The site on Pcc1, a transcription factor from Thermofilum pendens, poses a mixed chemical problem. Its mostly helical surface sets leucines and isoleucines beside glutamates and arginines, so a binder must cover nonpolar patches while accommodating charge. The binder here is a 118-residue nanobody.

Target: MHASCACVSKSGAPLKAVVRVLGTEEEVSIIYRSLKPETEEVPRYRSKVSLSVEGGSLTLTIVSSKVSSLRASLNTYSRILLALLEIQGVVGEGARLRDSPPE

Starting nanobody: QVQLVESGGGLVQAGGSLRLSCVVSGSISSYIFMGWYRQAPGKQRELVAAITPSGSTYYVDSVKGRFTISKDNAKKTVYLQMNSLKPEDTADYFCNLRLLSYTNPSVWGQGTQVTVSS

Folding the sequences together gives this model.
Amino acid sequence: MHASCACVSKSGAPLKAVVRVLGTEEEVSIIYRSLKPETEEVPRYRSKVSLSVEGGSLTLTIVSSKVSSLRASLNTYSRILLALLEIQGVVGEGARLRDSPPE
Amino acid sequence: QVQLVESGGGLVQAGGSLRLSCVVSGSISSYIFMGWYRQAPGKQRELVAAITPSGSTYYVDSVKGRFTISKDNAKKTVYLQMNSLKPEDTADYFCNLRLLSYTNPSVWGQGTQVTVSS
């Protein structure tokens, strides 16, 4: 599974960030079902967020009029997406968040 | 102020079963997943199974078909049903709650030991 992010913006136009995840249809479908409810909640940062899936391609699109709103939304959804990729073993072996006291 | 308390570990013969429980105390506003990790002596902690708020589940290949993760939202409890246990499943098992918080992204339990004898 492969993920990439691109931000595209022109002066005077709404700011846009696009995150794409490539994988098998099964892999991306599971991520879609898990992430979709989070994108349908009341807008958190005055950003418009959409999520689509087509075959093995998952696309998260964030549109905002302000850089701060775009950054906040992107940070939030990226953390969710990264965690979902970790539990599918995509971010690499040994990708584990965190320290905990084992004892 | 969320705490996780695991239970259900113990000694079991190969081929046997155990059910781990993880009770969440405190308020949970939103989370990305709840999961079980394990750590054998001298090894790094590894994910075993996870469940999302929507109910989607994930398993490491070595436990697929033998372990089942589930949750009971009313009891704020996540379970790991472990069947057909093997000696290689011997480890400390830790419950994890992955939060949407930037500053405190994970809550861990204290762990419960599972020992599978041959």
């Amino acid at each position: 599974m492969h993920a990439s992010c691109a931000c595209v913006s022109k002066s005077g136009a709404p700011l846009k960030a696009v995150v794409r995840v490539l994988g098998t249809e099964e892999e991306v479908s599971i991520i879609y079902r898990s992430l979709k409810p989070e994108t349908e909640e009341v807008p958190r940062y005055r950003s418009k967020v959409s999520l689509s899936v087509e075959g093995g391609s998952l696309t998260l699109t964030i549109v905002s009029s302000k850089v701060s709103s775009l950054r906040a939304s992107l940070n939030t959804y990226s953390r969710i997406l990264l965690a979902l990729l970790e539990i599918q073993g995509v971010v690499g072996e040994g990708a584990r968040l965190r320290d905990s006291p084992p004892e | 102020q969320v705490q996780l308390v695991e239970s259900g570990g113990g000694l079991v013969q190969a081929g046997g079963s155990l059910r781990l429980s993880c009770v969440v105390s405190g308020s949970i506003s939103s989370y990305i997943f709840m999961g079980w990790y394990r750590q054998a002596p001298g090894k790094q902690r590894e994910l075993v199974a996870a469940i999302t708020p929507s109910g989607s589940t994930y398993y490491v290949d070595s436990v697929k078909g033998r372990f089942t993760i589930s949750k009971d939202n009313a009891k704020k409890t996540v379970y790991l049903q472990m069947n057909s246990l093997k000696p290689e499943d011997t480890a400390d098992y830790f419950c994890n709650l992955r939060l949407l918080s930037y500053t405190n992204p994970s809550v861990w339990g204290q762990g419960t030991q599972v020992t599978v004898s041959s």

All structures and binding outcomes below are computed, not measured. Numbering is sequential along each chain, not an antibody scheme. Each variant makes one replacement in the incumbent, the best nanobody so far.

## Variant 1: Leu100Phe

What does an aromatic ring do at CDR3 position 100?

Result: Leu100Phe is predicted to destabilize the complex. Leucine rests against target Thr76 and Ile80, with a backbone hydrogen bond to Arg79. The variant has no reliable pose, so the cause is unclear.

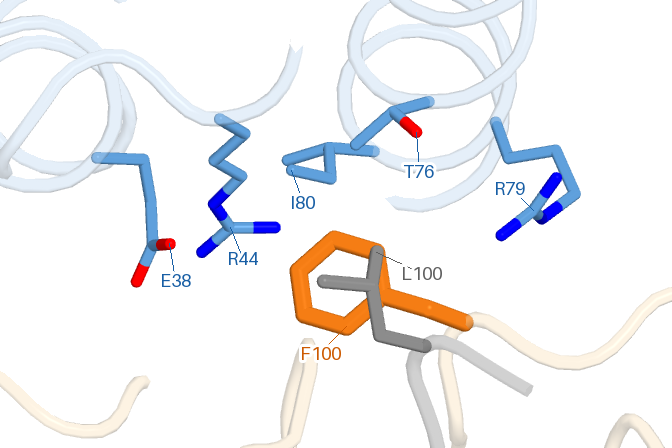
Leu100Phe laid onto the incumbent's pose, with the old side chain gray, the new orange, and target Glu38, Arg44, Thr76, Arg79 and Ile80 blue. Only one of the repeated predictions is pictured each time, with dashes for its possible hydrogen bonds; only those that persist from model to model count as bonds in the text.

## Variant 2: Tyr102Phe

What follows from removing this CDR3 hydroxyl?

Result: The model predicts a less stable complex. Tyrosine lies against target Arg79. Phenylalanine could in principle do likewise, but the variant cannot be placed confidently, leaving the loss unexplained.

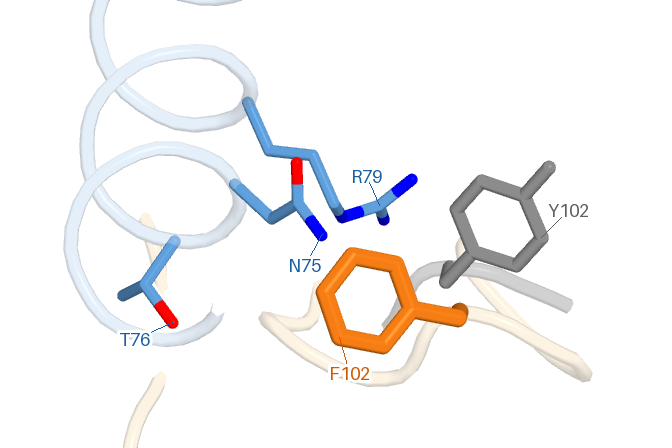
Tyr102Phe with target Asn75, Thr76 and Arg79.

## Variant 3: Arg98Pro

How does proline compare with arginine in CDR3?

Result: Proline is predicted to be destabilizing. Arginine forms a salt bridge with target Glu86. The new pose is uncertain, but proline lacks the charge and may also constrain the loop.

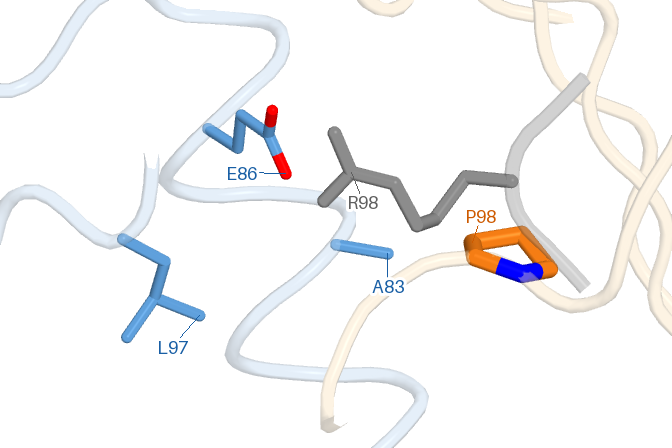
Arg98Pro with target Ala83, Glu86 and Leu97.

## Variant 4: Ser56Gln

What does a longer polar side chain do in CDR2?

Result: Ser56Gln is predicted to stabilize the complex greatly, and this variant becomes the incumbent. Serine hydrogen-bonds to target Ser34. Glutamine packs against that residue, bonds to its backbone and also bonds to target Glu38, suggesting that its longer reach suits this helix.

The pose shifts too. Binder Thr52 gains packing and a hydrogen bond with target Glu38, and binder Pro53 meets target Glu41, while binder Ala50 and Tyr58 leave target Ile87 and Ile30, respectively.

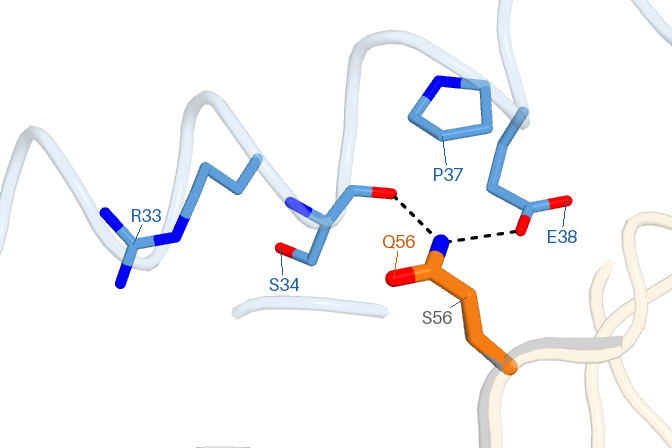
Ser56Gln, the old binder laid onto the new pose, with target Arg33, Ser34, Pro37 and Glu38.

## Variant 5: Gln56His

How does histidine fare at the same position?

Result: Strong destabilization is predicted. Histidine still touches target Ser34 but lacks glutamine's hydrogen bonds, perhaps because its rigid ring cannot align with their partners. Binder Pro53 also leaves target Glu41, and binder Leu99 loses its backbone bond to target Arg79.

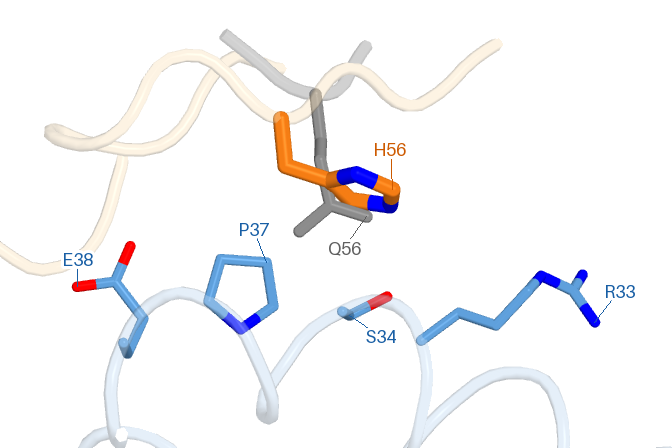
Gln56His with target Arg33, Ser34, Pro37 and Glu38.

## Variant 6: Phe33Val

What happens when this CDR1 ring becomes a small branched side chain?

Result: The replacement is predicted to destabilize the complex. Phenylalanine covers target Ala83 and Ile87, whereas valine, probably too short, reaches only Ile87. Binder Ile32 and Pro53 also lose target Ala83 and Glu41, respectively.

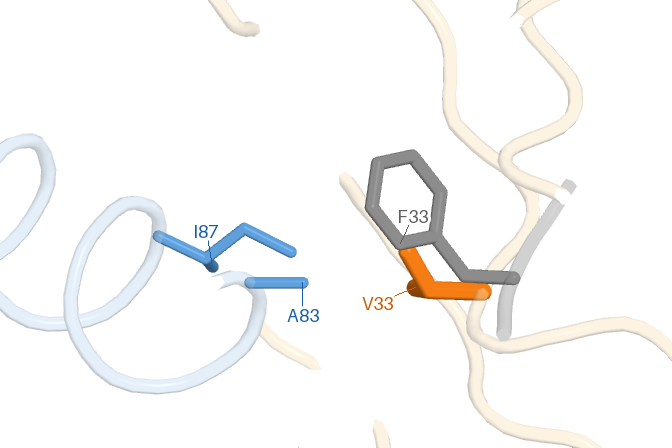
Phe33Val with target Ala83 and Ile87.

## Variant 7: Gln56Lys

What does a positive charge do at CDR2 position 56?

Result: Lysine lowers the predicted stability. It stays against target Ser34, but glutamine's hydrogen bonds vanish and no salt bridge to target Glu38 appears. Amide geometry seems to matter more here than opposite charge.

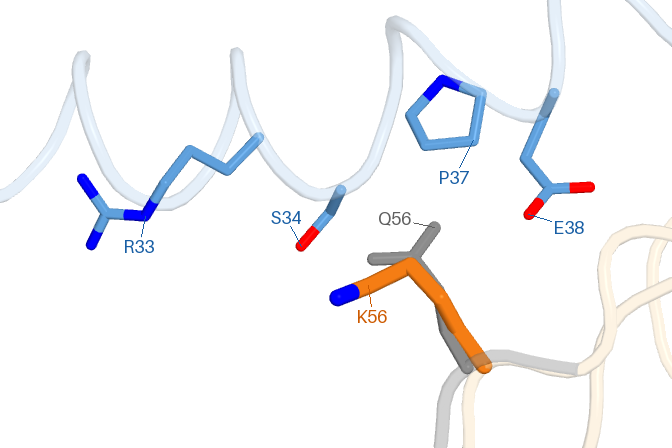
Gln56Lys with target Arg33, Ser34, Pro37 and Glu38.

## Variant 8: Leu100Phe

How does this CDR3 replacement fare with Gln56 in the binder?

Result: It is now predicted to stabilize the complex and is carried forward. Phenylalanine keeps leucine's packing with target Val42, Thr76 and Ile80 and its backbone bond to Arg79. It adds packing against that arginine, while binder Ser54 gains contact with target Glu41. The pose adopted after Ser56Gln may accommodate the ring better, so a replacement's value can depend on its background.

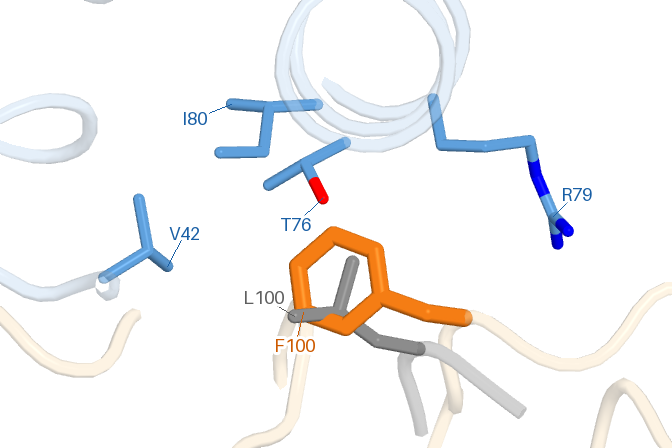
Leu100Phe with target Val42, Thr76, Arg79 and Ile80.

## Variant 9: Ile32Trp

What does tryptophan bring to CDR1?

Result: The complex is predicted to be far less stable. Isoleucine leans on target Arg79, while tryptophan finds no lasting partner. The pose shifts, possibly to make room for its bulk. Binder Phe100 and Tyr102 lose hydrogen bonds to target Arg79 and Asn75, respectively, and binder Pro53 leaves target Glu41.

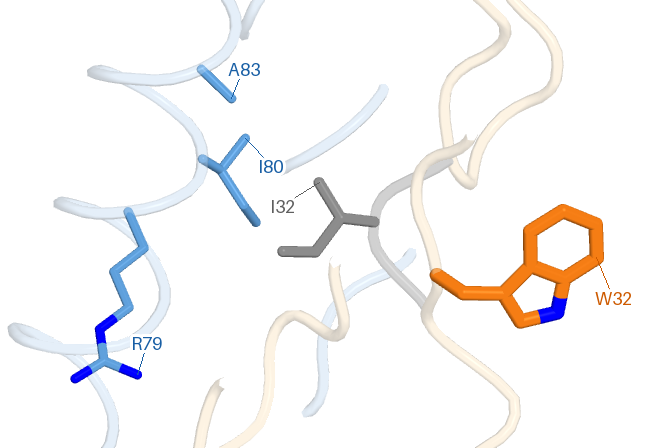
Ile32Trp with target Arg79, Ile80 and Ala83.

## Variant 10: Thr52His

How does an imidazole compare with a hydroxyl in CDR2?

Result: Thr52His is predicted to destabilize the complex. Threonine packs against and hydrogen-bonds to target Glu38. In a shifted pose, histidine instead touches target Ile30 and bonds to Ser34. Other contacts come and go, and the gains, including a bond from binder Tyr37 to target Glu86, apparently fail to compensate.

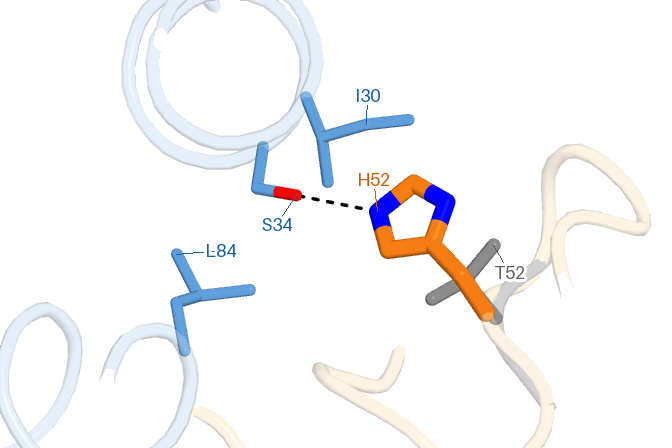
Thr52His, the old binder laid onto the new pose, with target Ile30, Ser34 and Leu84.

## Variant 11: Ser54Tyr

What if this CDR2 hydroxyl sits on an aromatic ring?

Result: The model predicts a large destabilization. Serine nestles against target Pro37 and Glu41, with backbone and side-chain hydrogen bonds to Glu38. Tyrosine may be too large for that niche, though no dependable pose confirms this.

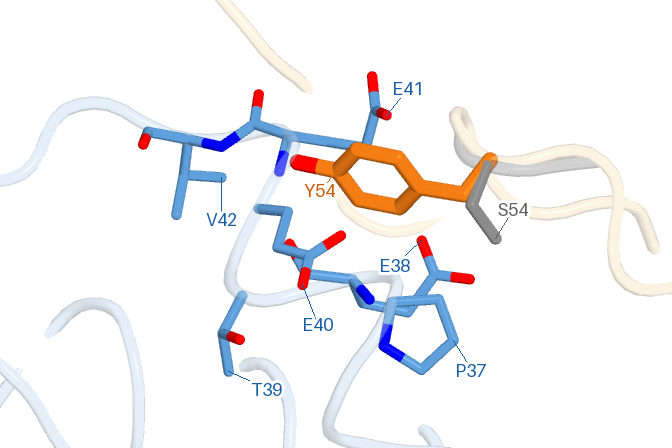
Ser54Tyr laid onto the incumbent's pose, with target Pro37 through Val42.

## Variant 12: Tyr102Phe

What does removing this CDR3 hydroxyl do in the present incumbent?

Result: It is predicted to destabilize the complex sharply. Tyrosine now packs against target Asn75 and Arg79 and hydrogen-bonds to Asn75. The variant's placement is again unresolved, but losses in both backgrounds suggest that the hydroxyl matters.

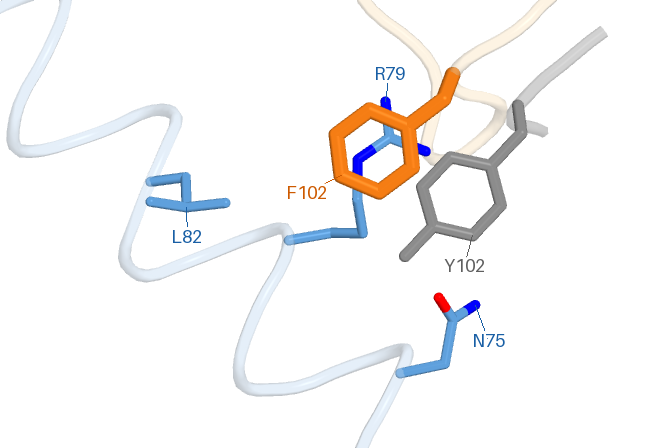
Tyr102Phe laid onto the incumbent's pose, with target Asn75, Arg79 and Leu82.

## Variant 13: Pro53Arg

How does arginine fare in place of this CDR2 proline?

Result: Predicted stability falls steeply. Proline rests on target Glu41. Arginine forms salt bridges with target Glu38 and Glu41 but approaches the positive Arg44. The pose shifts, separating binder Thr52 from target Glu38 and binder Ser54 from target Glu41. Repulsion and a disturbed loop plausibly outweigh the new bridges.

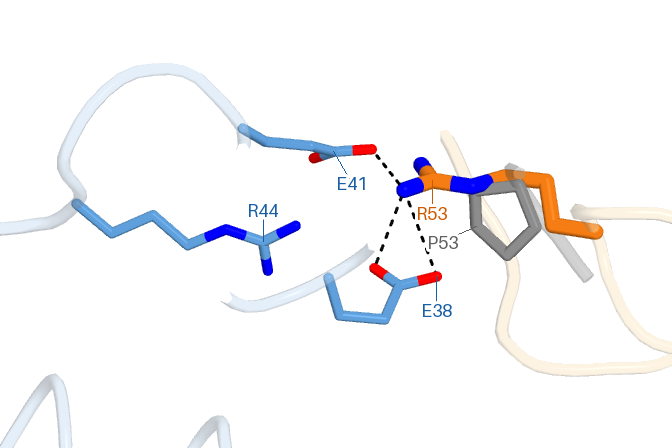
Pro53Arg with target Glu38, Glu41 and Arg44.

## Variant 14: Arg98His

What does histidine do at CDR3 position 98?

Result: Arg98His is predicted to destabilize the complex greatly. No trustworthy pose emerges, but histidine, shorter and mostly neutral, is unlikely to preserve arginine's salt bridge with target Glu86. The proline variant fits the same reading.

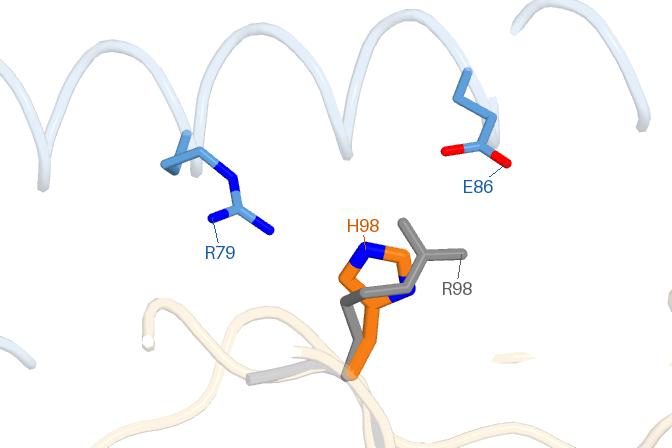
Arg98His laid onto the incumbent's pose, with target Arg79 and Glu86.

## Variant 15: Gln56Tyr

How does a phenol compare with this CDR2 amide?

Result: Tyrosine is predicted to be strongly destabilizing. Its pose is uncertain, but like histidine and lysine it probably cannot reproduce glutamine's hydrogen bonds to target Ser34 and Glu38.

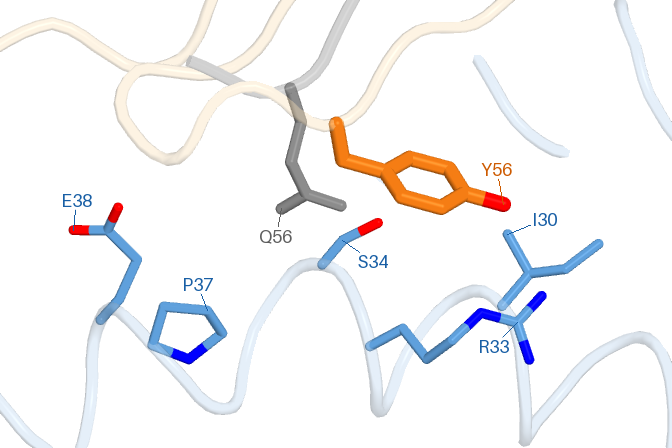
Gln56Tyr with target Ile30, Arg33, Ser34, Pro37 and Glu38.

## Variant 16: Phe33Met

What happens when this CDR1 ring becomes a flexible nonpolar chain?

Result: Phe33Met is predicted to stabilize the complex and is kept. Methionine covers target Ala83 and Ile87, as phenylalanine does. Binder Tyr58 gains a hydrogen bond to target Gln88 and binder Arg98 meets target Ala83, although binder Ser101 loses a backbone bond to target Arg79. Methionine may supply the reach valine lacks while letting its neighbors settle.

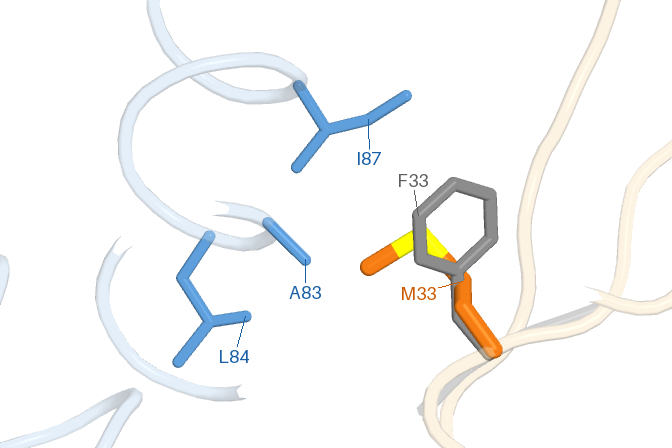
Phe33Met with target Ala83, Leu84 and Ile87.

## What Pcc1 wants from a binder

The best design combines Phe33Met, Ser56Gln and Leu100Phe. It has a confidently modelled interface and is predicted to form a far more stable complex than the starting nanobody.

Final nanobody: QVQLVESGGGLVQAGGSLRLSCVVSGSISSYIMMGWYRQAPGKQRELVAAITPSGQTYYVDSVKGRFTISKDNAKKTVYLQMNSLKPEDTADYFCNLRLFSYTNPSVWGQGTQVTVSS

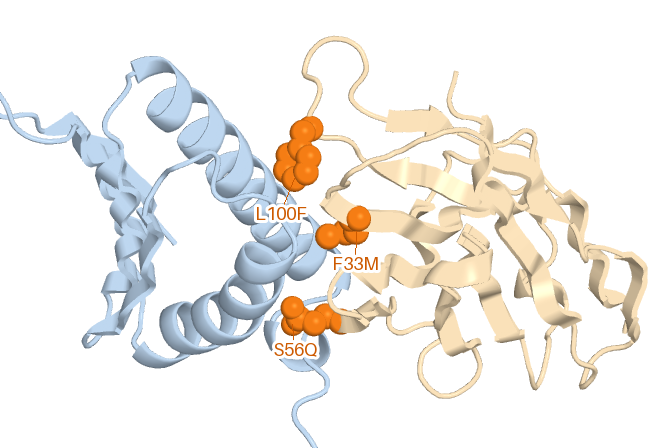
The final complex, target pale blue and binder pale orange, with binder Met33, Gln56 and Phe100 side chains as orange spheres.

In CDR2, the predictions favor neutral hydrogen bonding around target Glu38, supplied by binder Thr52, Ser54 and Gln56, with Pro53 against target Glu41. Over target Ala83 and Ile87, they favor a long, flexible nonpolar side chain at binder position 33. Binder Leu47, Ala50 and Tyr58 also cover target Ile87, though no variant tests them.

In CDR3, they favor Arg98's positive charge opposite target Glu86, Tyr102's hydroxyl-bearing ring at target Asn75 and, once Gln56 is present, Phe100's ring against target Arg79.

They disfavor bulky replacements at binder positions 32, 52 and 54, valine at 33, rings at 56, and positive charge at 53 or 56, even with target glutamates close by.